Q: The target is ATP synthase F0F1 subunit epsilon, with this sequence: MKIKIVTPYKIVEFNNAKLIVFKTVEGEMGVLDKRAPIITKLAISDVRIQTEEGEEKLKVIDGFLHCDGNSNVVILTEEVGKPEEFDPHKFRKEE

The starting antibody Fv, numbered sequentially along each chain, is: VH: QVQLVQSGAEVKKPGASVKVSCKASGYTSTIYLLSWVRQAPGQGLEWMGWILIGSGITSYNQKLQGRVTMTTDTSTSTAYMELRSLRSDDTAVYYCARGRADDRASFYYWGQGTLVTVSS VL: DIVMTQSPDSLAVSLGERATINCKSSQSLLSPKPKRNLLTWYQQKPGQPPKLLIYWGSRRASGVPDRFSGSGSGTDFTLTISSLQAEDVAVYYCQSSKNFRPTFGQGTKLEIK

Here is the predicted structure of the unmutated complex.
């Protein structure tokens, strides 16, 4: 499964992902390889990506996720980074 | 170098639909947002929406929700904007515009514009 | 949506003099990471598409003369032309790109006095 996380400034890629877990406004959701097509809106949340080398945890700031059903996932978000790089008080106040 | 070439001017009656094309030339192998922006005569710029080339995710201006559809044909490097249920106040020049890989949300490249006239 | 308000709506400036155009946003345009103002300035001449002048509040696009500068942060932004030339007669627009939902100011018409 290929995952592309697109921001205004960069693309972050994962070429051999097995699972992505993310949060929507309705709850946490996971996408496995060869999943049925889905488009959903993301909440401000942690995203977990499992690869052969282990699990990577990232934070995204709102956005959209599109799974095309052919092992391609695209996330459009304003920001992506490691969770420790974000100020939790700032985002709690913005809710 | 990226160029955006749009379809020619159109004259429509109220209630009709219009579909404007925007063909990209130059190398466009990366994911980018393609926006449509319109400008009524003597008026300012109004963003209509964007489509994320490469995935098909769209976002539309709330004022136009339900009347606008944006699509792409990657085999011809062409994007389309369709506006339905035309009114006389939809008379405008319609632009396609896009950003760069390091600044996708600003409009570095613009099409030449397509005049759409809606008159009875 | 973020409302962008420009002032003045129009101005006339003598050749070689300084022109100043203001833009105010209804919300802060400062991105927390990277720290950037999501504010863009465009120039539009009659019969032409807009041309990008300034991005991220203060960075000049390639080929834009040094007399154009952008300043400000958060909600208050300024476009300055330090020495007006005849080819600078145009309408100028600011734009927020925050939340991937572009909104434009109403425009400022710049004329020679």

A: The structures and outcomes here all come from a prediction model and may not reflect real binding.

Q: Light-chain L38, in CDR-L1, only grazes the target's Y9 and E78. Would L38Y disrupt binding?

A: No, it is predicted to enhance binding, and this becomes the best design so far. The tyrosine rests against target E78 and hydrogen-bonds to its backbone and to E79. Its greater reach and hydroxyl probably suit this acidic strand better than leucine does. Heavy-chain A105 also meets target P8, while heavy-chain R104 leaves target V6.

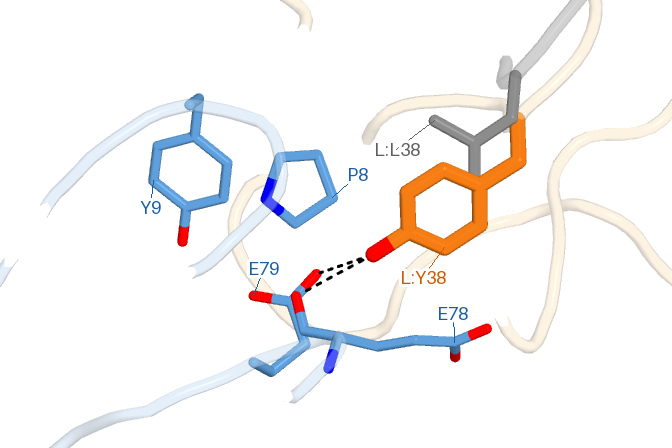
Light-chain L38Y beside target P8, Y9, E78 and E79, with the old side chain gray, the new one orange and target residues blue. The close-ups each come from a single predicted structure, whose polar contacts are dashed; a bond that most other predictions lack is treated as absent in the text.

Q: Heavy-chain R104, in CDR-H3, hydrogen-bonds to the backbone of target T7 and P8 and lies against P8 and I11. Does R104D help or hurt?

A: It hurts badly in the prediction, leaving no reliable binding pose. Aspartate is probably too short to cover that surface, and its side chain cannot donate hydrogen bonds as arginine's can.

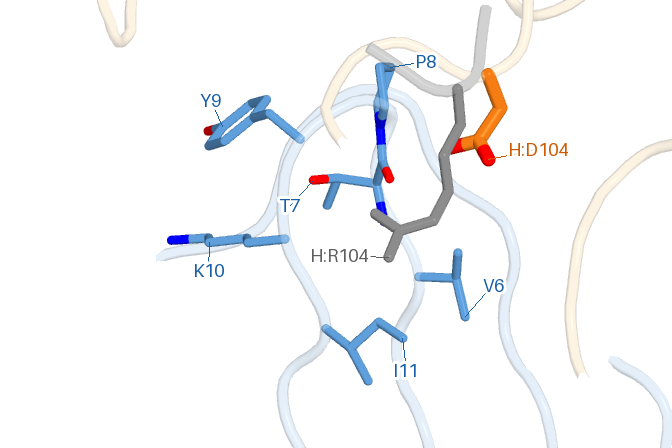
Heavy-chain R104D, overlaid on the earlier pose, with target V6 through I11.

Q: Light-chain K33, in CDR-L1, forms a salt bridge with E85 on a target helix. Does K33L bring stronger binding than the best design so far?

A: No, predicted binding is about the same, so lysine stays. Leucine touches target E85 and F86, which may offset the lost salt bridge. Elsewhere, heavy-chain D103 loses its backbone bond to target P8, and light-chain Y38 its packing on target E78.

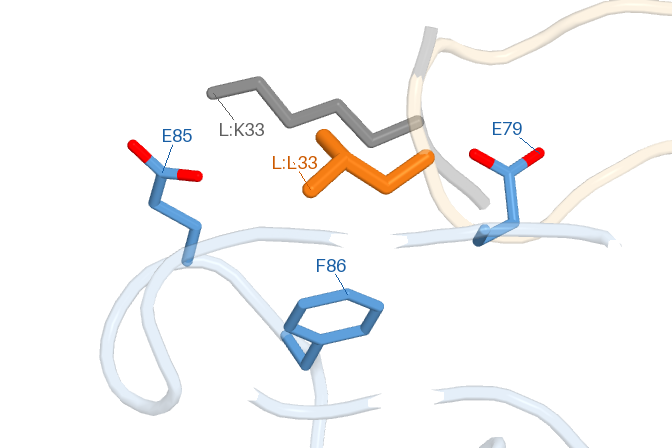
Light-chain K33L with target E79, E85 and F86.

Q: Heavy-chain L33, in CDR-H1, just brushes target L76. Is L33E likely to be harmful?

A: Yes, likely very harmful: the model cannot place the antibody with confidence. Such a light contact explains little, but a charge beside this hydrophobic patch may be costly to bury.

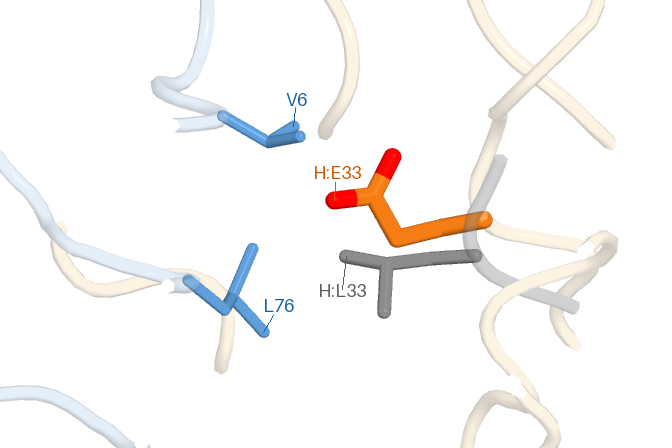
Heavy-chain L33E with target V6 and L76.

Q: Light-chain P32, in CDR-L1, sits against target E79, K90 and F91, and heavy-chain R104 holds the target around P8. Would light-chain P32L together with heavy-chain R104G disrupt binding?

A: Yes, predicted binding is severely disrupted, with no dependable pose. Losing the arginine side chain is a plausible cause, given R104D, but this variant cannot separate the two mutations.

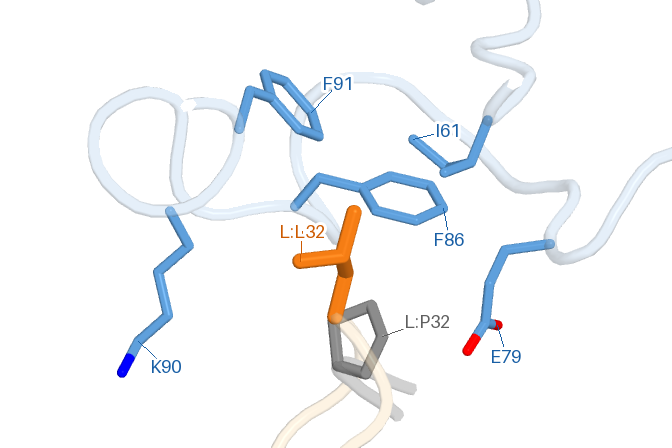
Light-chain P32L with target I61, E79, F86, K90 and F91.

Q: Back at light-chain K33 and its salt bridge to target E85, does K33R help or hurt?

A: Neither, according to the model, and it is not kept. Arginine preserves the salt bridge, touches target F86 and hydrogen-bonds to the backbone of target V80. It also lies near the positive target K10, and heavy-chain L52 slips off target L76, so gains and losses may cancel.

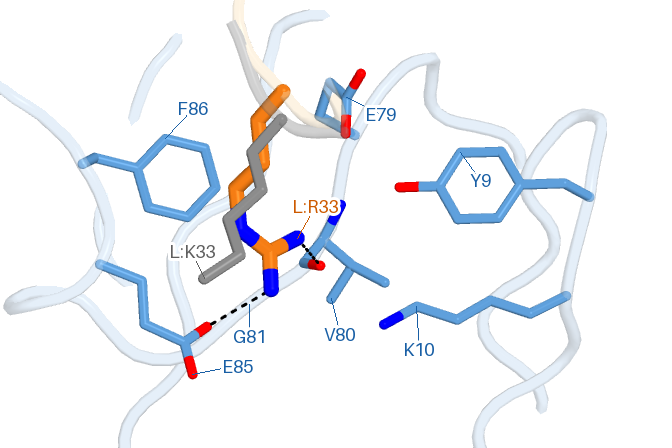
Light-chain K33R with target K10, V80, E85 and F86.

Q: Heavy-chain D103, in CDR-H3, makes a backbone-to-backbone hydrogen bond with target P8. Does D103W strengthen binding?

A: No, binding is expected to weaken sharply, and no convincing pose emerges. Tryptophan could in principle make the same backbone bond, so the contact does not explain this. The new side chain may alter the loop's shape.

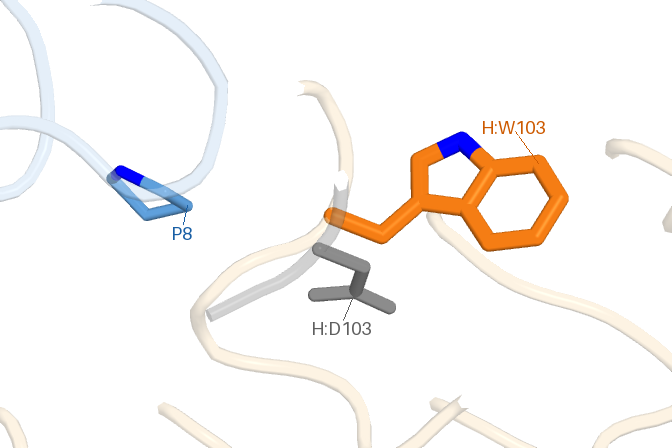
Heavy-chain D103W with target P8.

Q: Heavy-chain L52, in CDR-H2, rests on target L76. Is L52I likely to be harmful?

A: Yes, the predicted harm is large, and the pose becomes uncertain. Isoleucine is just as hydrophobic but branches nearer the backbone, which suggests that exact shape matters here.

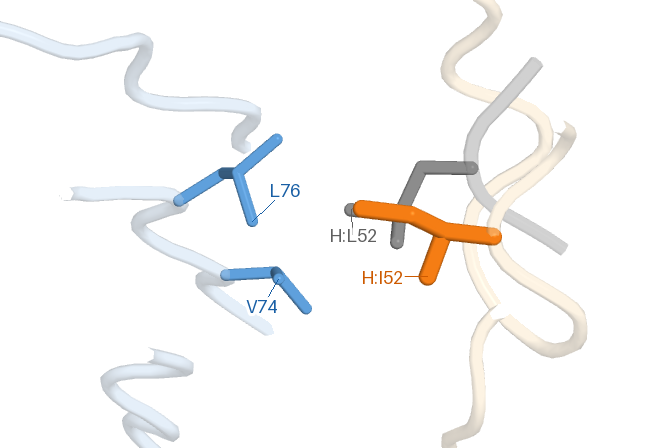
Heavy-chain L52I with target V74 and L76.

Q: Would a small polar replacement, heavy-chain D103S, disrupt binding where the aspartate's backbone meets target P8?

A: Yes, severely, with no trustworthy complex predicted. Since serine fares as poorly as tryptophan, bulk alone is unlikely to be the problem.

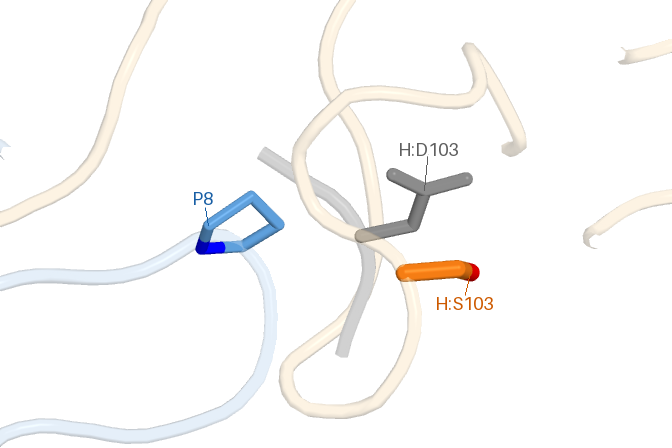
Heavy-chain D103S with target P8.

Q: Does heavy-chain R104H help or hurt, given the arginine's hold on target T7, P8 and I11?

A: It is predicted to hurt greatly, and the model settles on no pose. Histidine can donate a hydrogen bond, but it is shorter and mostly uncharged, so it probably cannot stand in for arginine.

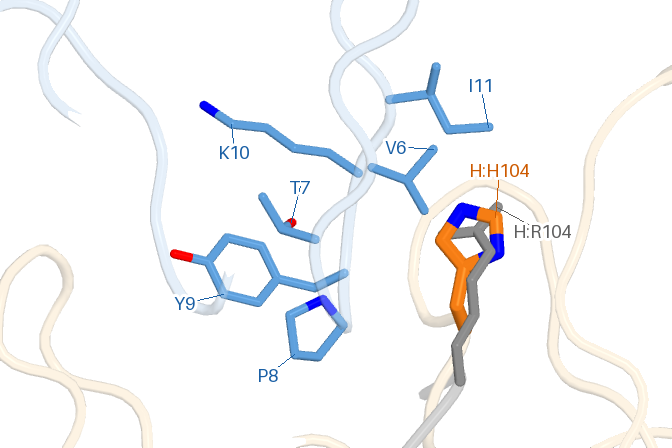
Heavy-chain R104H with target V6 through I11.

Q: Heavy-chain S29, in CDR-H1, has no consistent target contact, while light-chain K33 pairs with target E85. Does heavy-chain S29F with light-chain K33L give stronger binding?

A: No, predicted binding weakens, and the pose is unreliable. K33L alone is neutral, which points to S29F or the combination. The contacts offer no explanation, though phenylalanine might disturb its own loop.

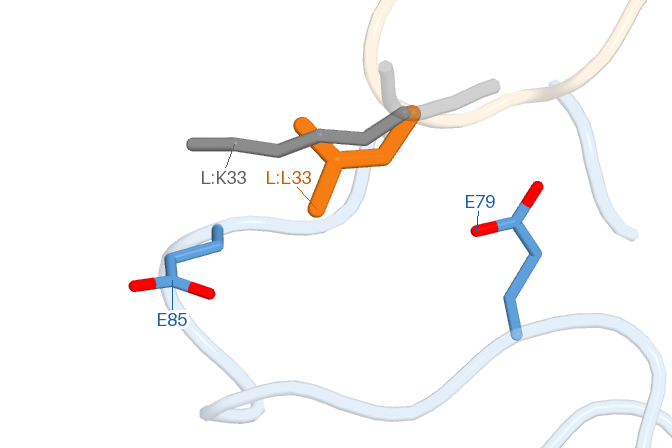
Light-chain K33L with target E79 and E85.

Q: Heavy-chain D103G removes the side chain from the residue whose backbone bonds to target P8. Is that likely to be harmful?

A: Yes, likely very harmful, again without a credible modelled pose. With tryptophan, serine and glycine all faring badly, the aspartate's charge or its support of the CDR-H3 conformation may be what counts.

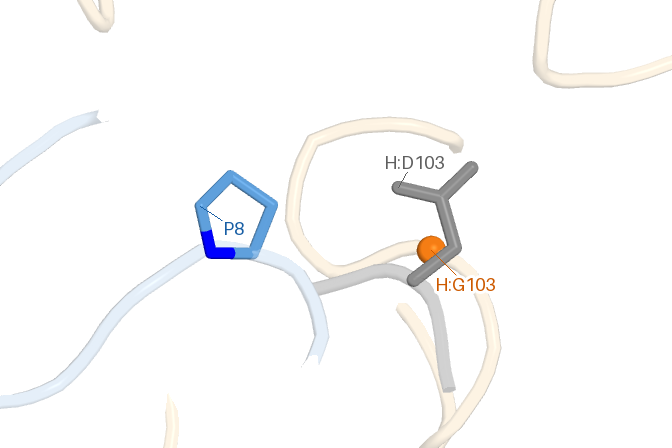
Heavy-chain D103G, overlaid on the earlier pose, with target P8.

Q: Would heavy-chain L52R disrupt binding, where the leucine meets target L76?

A: Yes, the model predicts a major loss and finds no clear docking position. A long, charged side chain probably fits poorly on this hydrophobic strand surface, where even isoleucine is not tolerated.

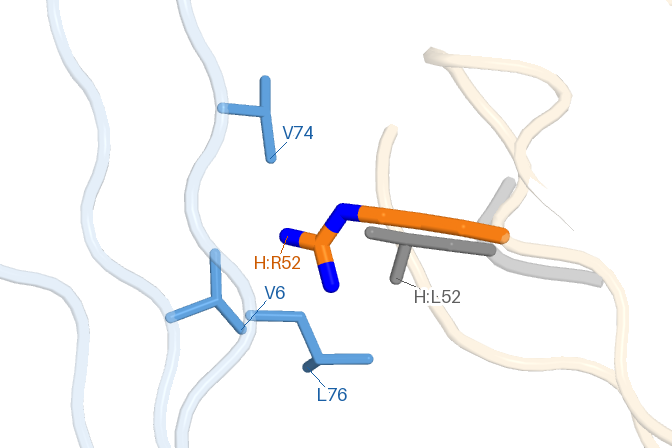
Heavy-chain L52R, overlaid on the earlier pose, with target V6, V74 and L76.

Q: Heavy-chain G56, in CDR-H2, makes no lasting contact with the target. Does G56L help or hurt?

A: It helps greatly in the prediction, giving a new best design so far. Leucine lies against target H66 and hydrogen-bonds to it through its own backbone. Neighbouring heavy-chain S55 trades its backbone bond to H66 for a side-chain one and leaves target V74, while heavy-chain R104 regains target V6. The gain probably comes from covering the histidine ring, which glycine cannot do.

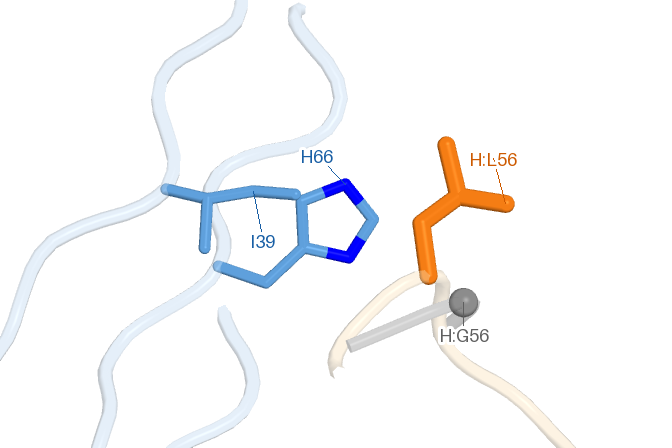
Heavy-chain G56L with target I39 and H66.

Q: Heavy-chain L52 now only skims target V74 and L76, and heavy-chain L56 holds target H66. Does L52I with L56F bring stronger binding than the best design so far?

A: No, expected binding falls steeply and the pose is no longer dependable. L52I is already damaging alone in the earlier design, so it could account for this, and phenylalanine at 56 cannot be judged separately.

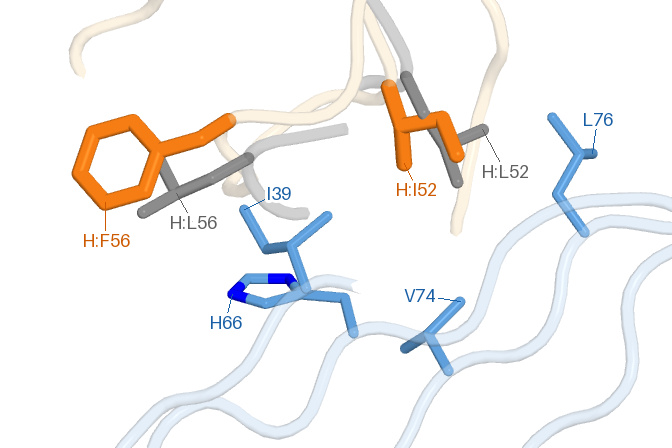
Heavy-chain L52I and L56F with target I39, H66, V74 and L76.

Q: In CDR-L1, light-chain P32 touches target I61, E79 and F91, while light-chain P34 has no stable contact at this stage. Is P32L with P34S likely to be harmful?

A: No, likely beneficial by the model's account, and both mutations are kept. Leucine retains only the contact with target I61. Serine lies against target Y9 and hydrogen-bonds to target E79 through both backbone and side chain. Light-chain K33 gains contact with target V80 and G81. In exchange, light-chain Y38 loses its bond to target E79, light-chain W56 leaves target Y9, and heavy-chain R104 leaves target V6.

Unlike proline, serine has a backbone NH and a hydroxyl to offer an acidic partner, and removing both prolines may let the loop adjust. Neither mutation appears alone, so the credit belongs to the pair.

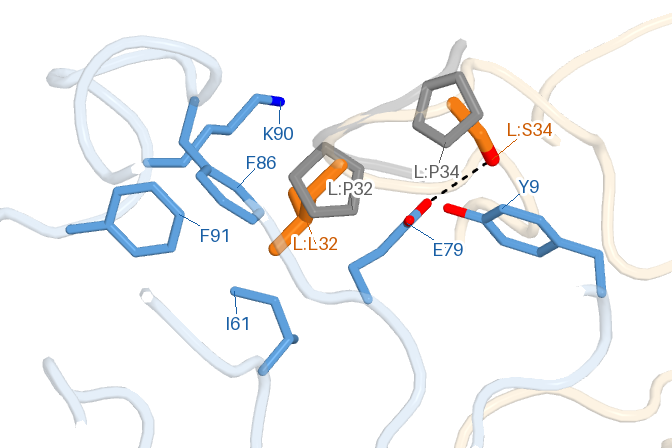
Light-chain P32L and P34S with target Y9, I61, E79 and F91.

Q: Which design is best overall?

A: The one carrying heavy-chain G56L and light-chain P32L, P34S and L38Y. It is predicted to bind far better than the start, with a confidently modelled interface, and its sequence is: VH: QVQLVQSGAEVKKPGASVKVSCKASGYTSTIYLLSWVRQAPGQGLEWMGWILIGSLITSYNQKLQGRVTMTTDTSTSTAYMELRSLRSDDTAVYYCARGRADDRASFYYWGQGTLVTVSS VL: DIVMTQSPDSLAVSLGERATINCKSSQSLLSLKSKRNYLTWYQQKPGQPPKLLIYWGSRRASGVPDRFSGSGSGTDFTLTISSLQAEDVAVYYCQSSKNFRPTFGQGTKLEIK

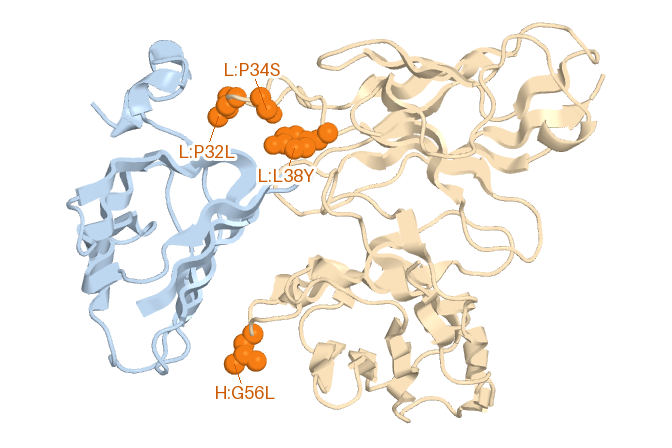
The final complex, with the target pale blue, the antibody pale orange and side chains that differ from the start as orange spheres.

Q: What does this target want from a binder?

A: Around target T7, P8 and I11, the predictions favor aspartate at heavy-chain 103 and arginine at 104, which hold the target's backbone. Every replacement tried at either position loses the pose.

Across target F64, H66 and L76, they favor hydrophobic cover from heavy-chain W50, L56 and I57 and light-chain F100, with hydrogen bonds to H66 from heavy-chain S55 and the L56 backbone. Heavy-chain 33 and 52 are best left as leucine despite their slight contacts.

Along the acidic target E78 and E79, they favor tyrosine at light-chain 38 and hydrogen-bonding partners such as light-chain S31, N99 and S34, the last paired with L32 on target I61. Light-chain 33 is more forgiving, with lysine, arginine and leucine about equal.

The predictions argue against shortening heavy-chain R104, putting charges beside target L76, or assuming that a conservative swap or a residue with little contact is safe to change.